The target is an alpha/beta hydrolase fold-3 domain-containing protein from Caryophyllales.

Target sequence: MSLPNQIIDPYQHLHIIPNPNGTITRLTEFYPSIPPSVSSSLTLSKDVSMNSNNGTWVRIFLPRTAINGSHPPNRKLPIVVFAHGGGFILHSAASPVFHNFCSELTSQLTVLVISVEYRLAPESRLPAAYDDVLEVLLNKIRTSN

Starting minibinder sequence: DETIIVLMSSFPKPLKDDPDRYLIASGLLISLEGGKVNVYKVRIIYNIKKKKITKYPKKIKLN

Predicted structure:
């Protein structure tokens, strides 16, 4: 008779630590952040605060052609409002996989990308993340030319 | 003419009958064309061999 298999600890599997106050710690070596200056030669990015009370912000990606004047001056770029993955619990707009994806979207499709740093569960349960993305979308509609 | 796209990332899912292509994001594309609002469902497909991103909009019939 073999020994029973170990029960897989989902917190250990996901590299998070539950804290007594109901928050979680997302282990930095598994959830790194990269600064906006790590853009490709084809894109630029910067971070802009959206709602300081909620701690939400966005990473805006622009193709360098839009800055260098190569893009026709009378044409508006399509705007992409992007919500990263991670089950509303994990990752960030600054996570390398999503930063690099937004950079590729920007350069390959010639679009302006607004990657939203929305609030995560469990600290802020749904619909907080939806509200944060909607806030960004409404802001862009209100300020669109 | 203006276009706004709202995308949500998804876990990469291989396309049927094409092992090189993955669905990696989807959402809505909203365009204003000559004063008319058009709404499309959009899929973002990544080709892992070519390293190419392609946008596939499909128009939605509104009530």
């Amino acid at each position: 008779m073999s020994l029973p298999n170990q029960i897989i600890d989902p917190y250990q599997h996901l590299h998070i630590i539950p804290n007594p106050n109901g928050t979680i710690t997302r282990l930095t070596e598994f959830y790194p952040s990269i600064p906006p200056s790590v853009s490709s030669s084809l894109t630029l990015s910067k971070d802009v605060s959206m709602n300081s009370n909620n701690g939400t912000w966005v990473r805006i990606f622009l193709p360098r052609t839009a800055i260098n004047g190569s893009h026709p001056p009378n044409r508006k770029l399509p705007i992409v409002v992007f919500a990263h993955g991670g089950g509303f619990i994990l990752h960030s707009a600054a996570s390398p996989v999503f930063h690099n994806f937004c950079s590729e979207l920007t350069s390959q499709l010639t679009v302006l990308v607004i990657s939203v740093e929305y609030r995560l569960a469990p600290e802020s349960r749904l619909p907080a993340a939806y509200d944060d993305v909607l806030e960004v979308l409404l802001n862009k509609i209100r300020t669109s030319n | 003419d203006e276009t706004i796209i709202v995308l949500m990332s998804s876990f990469p899912k291989p396309l049927k009958d094409d092992p090189d292509r993955y669905l990696i994001a989807s959402g809505l594309l909203i365009s204003l064309e000559g004063g008319k609002v058009n709404v499309y469902k959009v899929r973002i497909i990544y080709n892992i061999k070519k390293k190419k991103i392609t946008k596939y909009p499909k128009k939605i019939k509104l009530n």

All structures and binding effects here come from computation, not experiment.

Problem. The binder's Ile4, in its first strand, rests against target Ile141. What does Ile4 to Leu do?

Solution. The variant ranks about the same, and the parent, the best design so far, stays. Leucine touches target Ile79 instead, apparently an even trade of hydrophobic contacts.

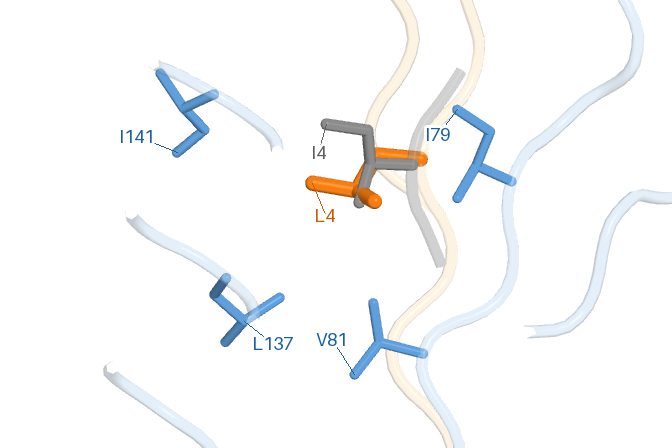
Ile4 to Leu, with the old side chain gray, the new one orange, and target Ile79, Val81, Leu137 and Ile141 blue. Here and below, any dashes link polar atoms that lie close in one sampled model; only those that persist from model to model count as bonds in the text.

Problem. Lys55, in the binder's fourth strand, only grazes target Leu109. How does Lys55 to Tyr fare?

Solution. The modelled interaction is essentially unchanged, so the parent is kept. The ring packs against Leu109, but to no evident benefit.

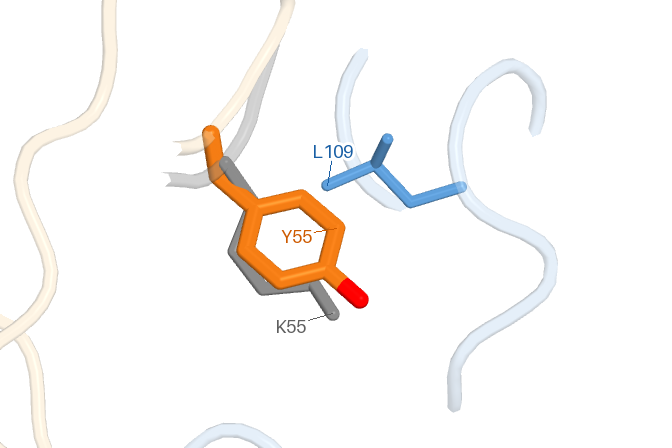
Lys55 to Tyr beside target Leu109.

Problem. Binder Glu2 forms a salt bridge with target Lys76 and touches Ser144. Binder Ile4 meets target Ile141, while binder Ile53 lies against target Phe101, Glu104, Leu105, Gln108 and Leu109. What follows from Glu2 to Arg, Ile4 to Val and Ile53 to Thr?

Solution. This variant ranks far worse and is dropped. It has no reliable pose. Arginine may repel Lys76, and the smaller residues may cover the hydrophobic surface poorly, but their effects cannot be separated.

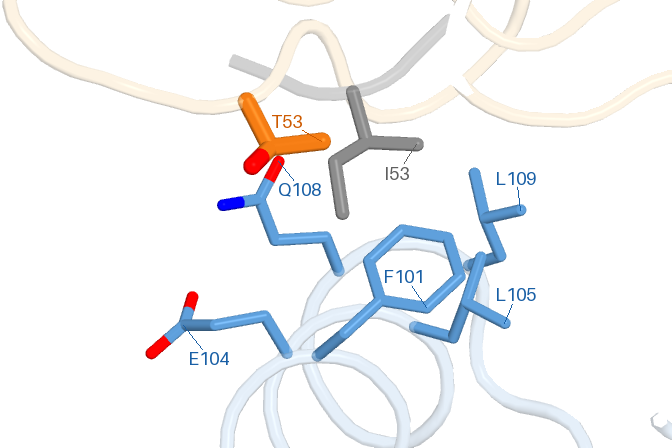
Ile53 to Thr, laid onto the parent's pose, with target Phe101, Glu104, Leu105, Gln108 and Leu109.

Problem. Binder Leu7 packs against target Val80 and makes backbone hydrogen bonds with Val81 and Ala83. Binder Lys52 brushes target Gln108, and its neighbor Ile53 covers the helix around target Leu105. What about Leu7 to Asp, Lys52 to Arg and Ile53 to Val?

Solution. The combination is predicted to be severely damaging, and the parent stands. The binder cannot be placed with confidence. A charge against Val80 is a plausible cause, though shortening residue 53 could also contribute.

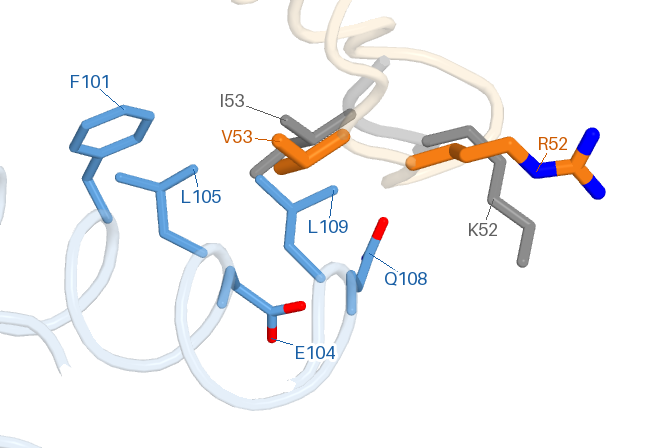
Ile53 to Val and Lys52 to Arg, with target Phe101, Glu104, Leu105, Gln108 and Leu109.

Problem. Binder Leu7 sits on target Val80. Binder Ser9 touches target Phe82, His84 and Phe98 and pairs with the Ala83 backbone, while the backbone of binder Lys51 hydrogen-bonds to target Gln108. How do Leu7 to Arg, Ser9 to Asp and Lys51 to Ala compare with the parent?

Solution. The variant is far inferior by the score and is discarded. No trustworthy pose emerges. Charges at positions 7 and 9 probably suit their largely nonpolar surroundings badly, although neither is tested alone.

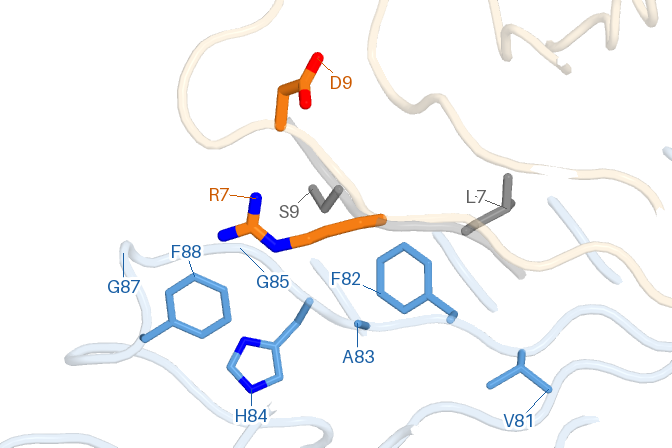
Leu7 to Arg and Ser9 to Asp, with target Val81, Phe82, Ala83, His84, Gly85, Gly87 and Phe88.

Problem. Binder Glu2 pairs with target Lys76, binder Thr3 touches target Pro78 and bonds to the Ile79 backbone, and binder Leu7 meets target Val80. What is the effect of Glu2 to Tyr, Thr3 to Met and Leu7 to Met?

Solution. The replacements are predicted to be tolerated, with no gain, so the parent remains. Tyr2 loses the salt bridge but still touches target Ser144. Both methionines preserve the backbone bonds and packing, and Met7 also reaches target Phe82. The salt bridge seems dispensable here, and position 7 accepts another hydrophobic residue.

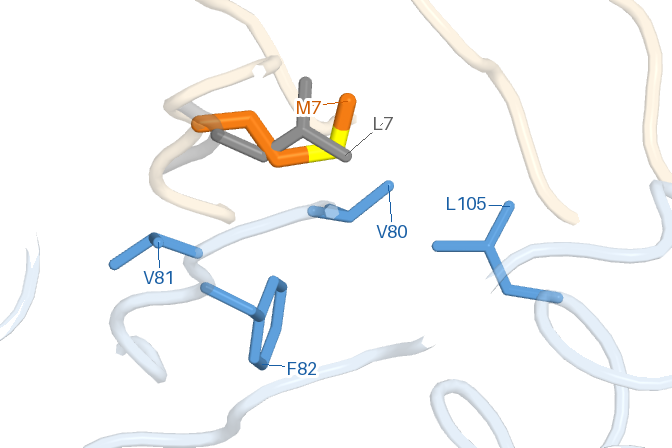
Leu7 to Met, with target Val80, Val81, Phe82 and Leu105.

Problem. Binder Ile5 packs against target Val80 and shares backbone hydrogen bonds with Ile79 and Val81. What happens with Ile5 to Arg?

Solution. The variant is predicted to bind far worse and is set aside. The pose shifts: Arg5 lies against target Lys140, binder Ile4 and Val6 now bond to target Ile79, and binder Thr3 loses its hold. The strand appears to slip out of register rather than bury a charge against Val80.

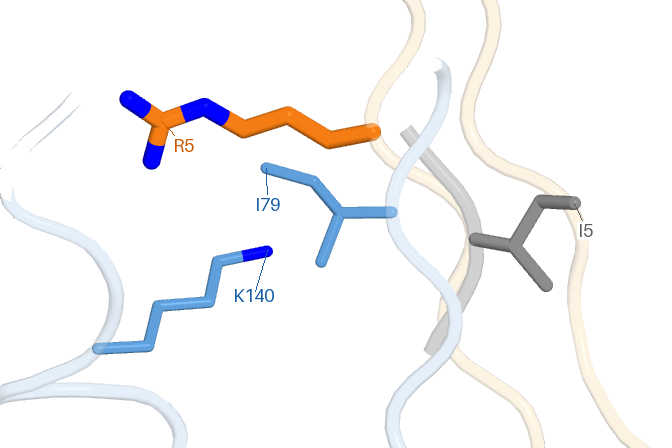
Ile5 to Arg, with the parent laid onto the new pose, near target Ile79 and Lys140.

Problem. Met8, in the binder's first strand, touches target Phe88. How does Met8 to Gln rank?

Solution. It ranks better and becomes the parent. Gln8 packs against target Ala83 instead. Binder Ser9 gains a hydrogen bond to the target's Gly85 backbone but leaves His84 and Phe98. Binder Leu23 settles onto target Phe98 and Phe101, as binder Ile24 leaves Phe101. A polar residue may suit this spot near the target's loop, but the contacts do not clearly explain the gain.

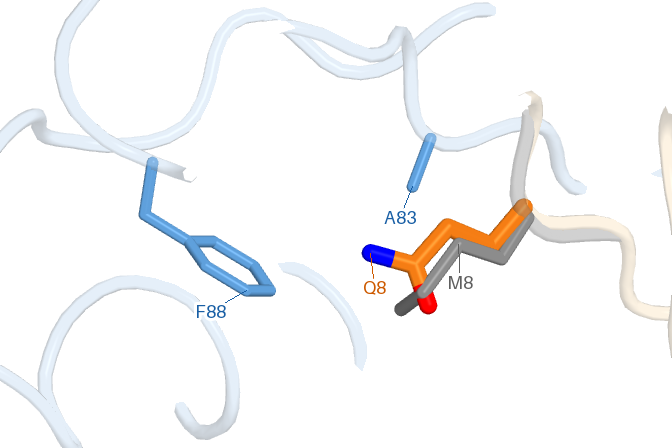
Met8 to Gln, with target Ala83 and Phe88.

Problem. Binder Ile5 rests on target Val80, the binder's loop residue Phe11 on target Gly86 and His91, and its second-strand Leu23 on target Phe98 and Phe101. What comes of Ile5 to Met, Phe11 to Leu and Leu23 to Lys?

Solution. The modelled interaction gets much weaker, and the variant is rejected. Met5 keeps the old contacts, but Leu11 finds no steady partner and Lys23 only skims target Val97. Lost packing at 11 and 23 is the likelier explanation, though no replacement is isolated.

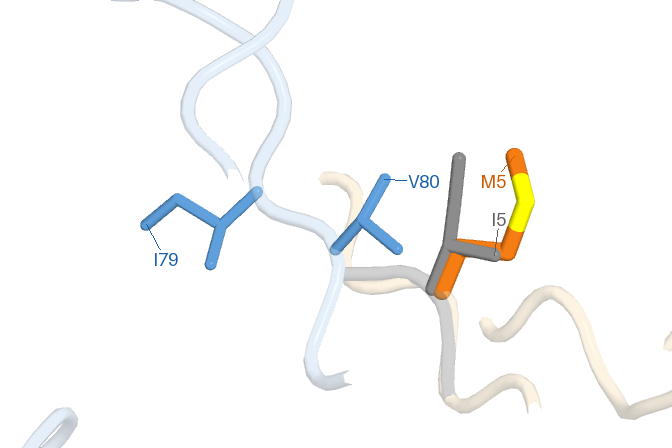
Ile5 to Met, with target Ile79 and Val80.

Problem. Binder Ser9 now touches target Phe82 and hydrogen-bonds to the backbone at Ala83 and Gly85. What does Ser9 to Pro do?

Solution. This variant ranks worse, leaving the parent in place. Proline packs against target Phe82, His84, Gly85 and Phe98, but both hydrogen bonds disappear. It has neither a backbone NH nor a hydroxyl, and the extra packing apparently cannot compensate.

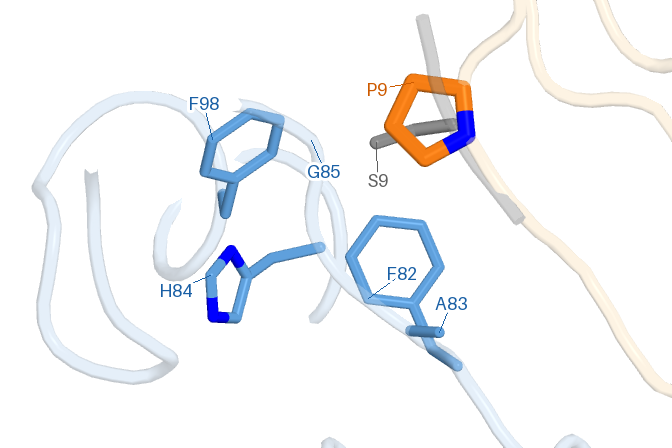
Ser9 to Pro, with target Phe82, Ala83, His84, Gly85 and Phe98.

Problem. In the current parent, binder Ile4 makes only light contact with target Ile79, Leu137 and Ile141. How does Ile4 to Phe fare?

Solution. The two are level by the score, and isoleucine stays. The ring packs against all three and target Lys140, while binder Glu2 gains a hydrogen bond to target Ser144. There is evidently room here, but filling it brings no predicted reward.

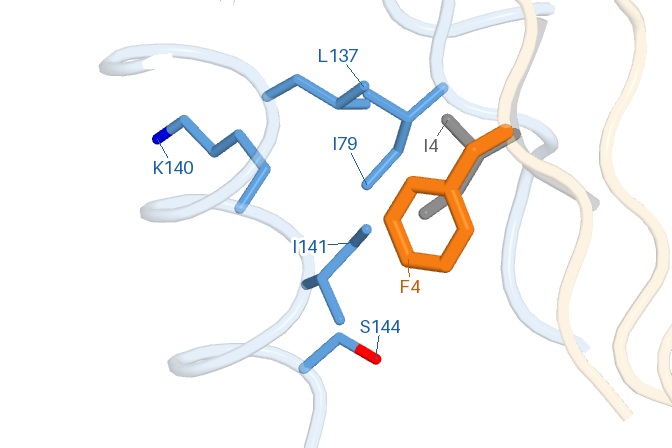
Ile4 to Phe, with target Ile79, Leu137, Lys140, Ile141 and Ser144.

Problem. Binder Ser9 sits against target Phe82, bonded to the Ala83 and Gly85 backbone. What is the result of Ser9 to Gln?

Solution. The replacement is predicted to be highly damaging and is not kept. Gln9 retains the Ala83 bond and touches target Phe82 and Phe98, but loses the Gly85 bond. Binder Leu23 comes off target Phe98 and Phe101, and binder Ile44 off Phe101, although binder Ile24 regains it. A long polar side chain probably crowds this aromatic patch.

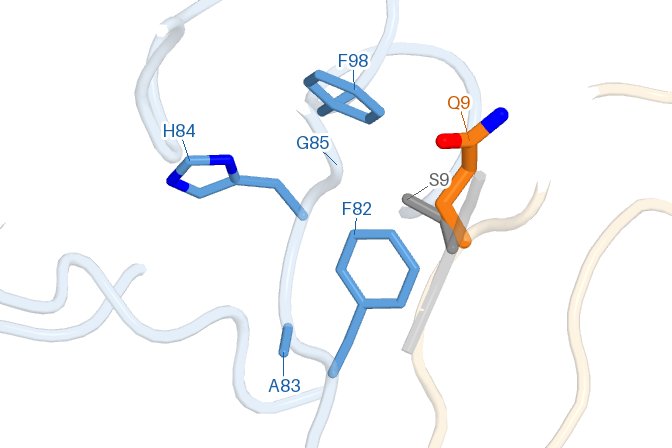
Ser9 to Gln, with target Phe82, Ala83, His84, Gly85 and Phe98.

Problem. Binder Ile4 lies loosely by target Ile79, Leu137 and Ile141. What does Ile4 to Leu do in the parent carrying Gln8?

Solution. Again the ranking hardly moves, and the parent is retained. Leucine packs against Ile79 and Leu137, suggesting that several large hydrophobic residues serve equally well here.

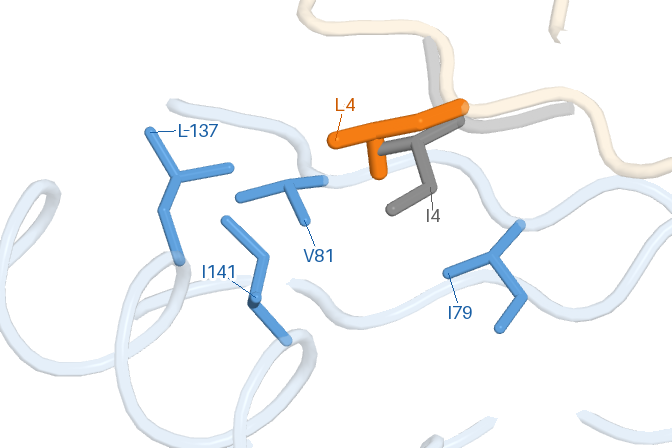
Ile4 to Leu, with target Ile79, Val81, Leu137 and Ile141.

Problem. Val6, in the binder's first strand, packs against Leu137 in a target helix. How does Val6 to Lys compare?

Solution. Predicted binding is far worse, so valine stays. Lysine still touches Leu137, and binder Gln8 gains a bond to the target's His84 backbone. However, binder Ser9 loses its bond to target Gly85, and binder Leu23 leaves target Phe98 and Phe101. The likely costs are a charge in a hydrophobic site and the loss of a branched, strand-favoring residue.

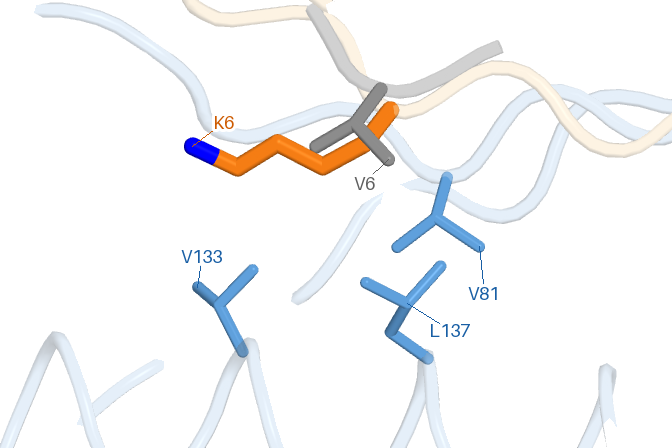
Val6 to Lys, with target Val81, Val133 and Leu137.

Problem. Binder Glu2 forms its salt bridge with target Lys76, binder Leu7 covers target Val80, and binder Leu23 meets target Phe98 and Phe101. What follows from Glu2 to Thr, Leu7 to Gln and Leu23 to Ile?

Solution. The variant ranks far worse and is abandoned. Its placement on the target is uncertain. Every polar replacement of Leu7 so far accompanies such a collapse, which casts suspicion on Gln7, though each comes with other changes.

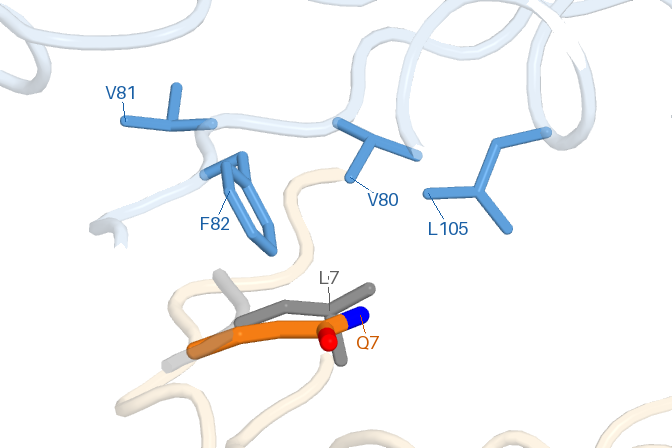
Leu7 to Gln, with target Val80, Val81, Phe82 and Leu105.

Problem. Binder Glu2 pairs with target Lys76, Ile44 in the binder's third strand touches target Phe101, and binder Lys55 has no steady contact. What do Glu2 to Gln, Ile44 to Val and Lys55 to Leu do together?

Solution. The variant is superior by the score and becomes the parent. Gln2 packs against target Lys76 and Ser144, Val44 only grazes Phe101, and Leu55 packs against target Leu109. The pose shifts, bringing binder Ile24 and Ile53 onto Phe101, while binder Leu23 leaves it and binder Ser9 loses its bond to target Gly85. Better hydrophobic coverage of the target helix may help, but no single replacement can be credited, and Tyr55 reaches Leu109 without benefit.

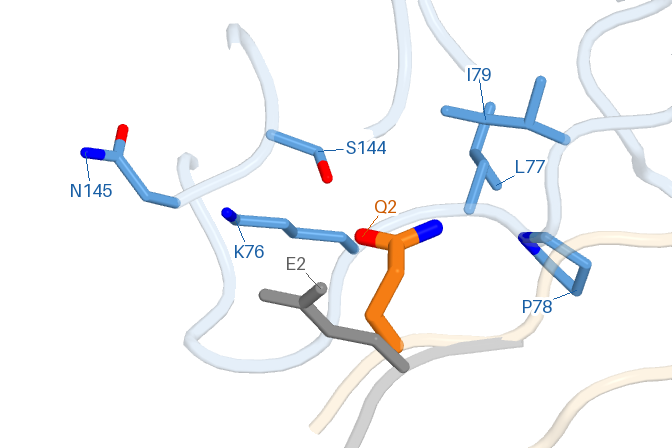
Glu2 to Gln, with target Lys76, Leu77, Pro78, Ile79, Ser144 and Asn145.

The best design carries Glu2 to Gln, Met8 to Gln, Ile44 to Val and Lys55 to Leu. It ranks far better than the start, and its interface is predicted with confidence.

Final sequence: DQTIIVLQSSFPKPLKDDPDRYLIASGLLISLEGGKVNVYKVRVIYNIKKKKITLYPKKIKLN

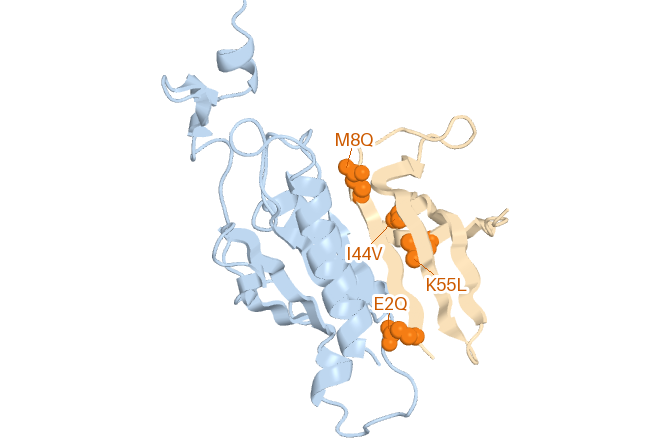
The final complex, with the target pale blue, the binder pale orange and the side chains that differ from the start as orange spheres.

The predictions favor a binder whose residues 3, 5, 7 and 9 pair through their backbone with the target strand from Ile79 to Ala83. They favor hydrophobic side chains at binder positions 5 and 7, against target Val80, and at 6, against target Leu137. Position 4 accepts isoleucine, leucine or phenylalanine. Glutamine outranks methionine at 8, small serine is preferred at 9, and position 2 can do without its salt bridge.

The best-ranked design also covers the target helix from Phe101 to Leu109 with binder Ile24, Ile53 and Leu55, and the backbone at binder positions 51 and 53 bonds to target Gln108. The predictions argue against positive charges at 5 and 6 and against proline or glutamine at 9. Less certainly, since these changes come only in combinations, they discourage polar residues at 7, smaller ones at 53, and replacing Phe11 or Leu23.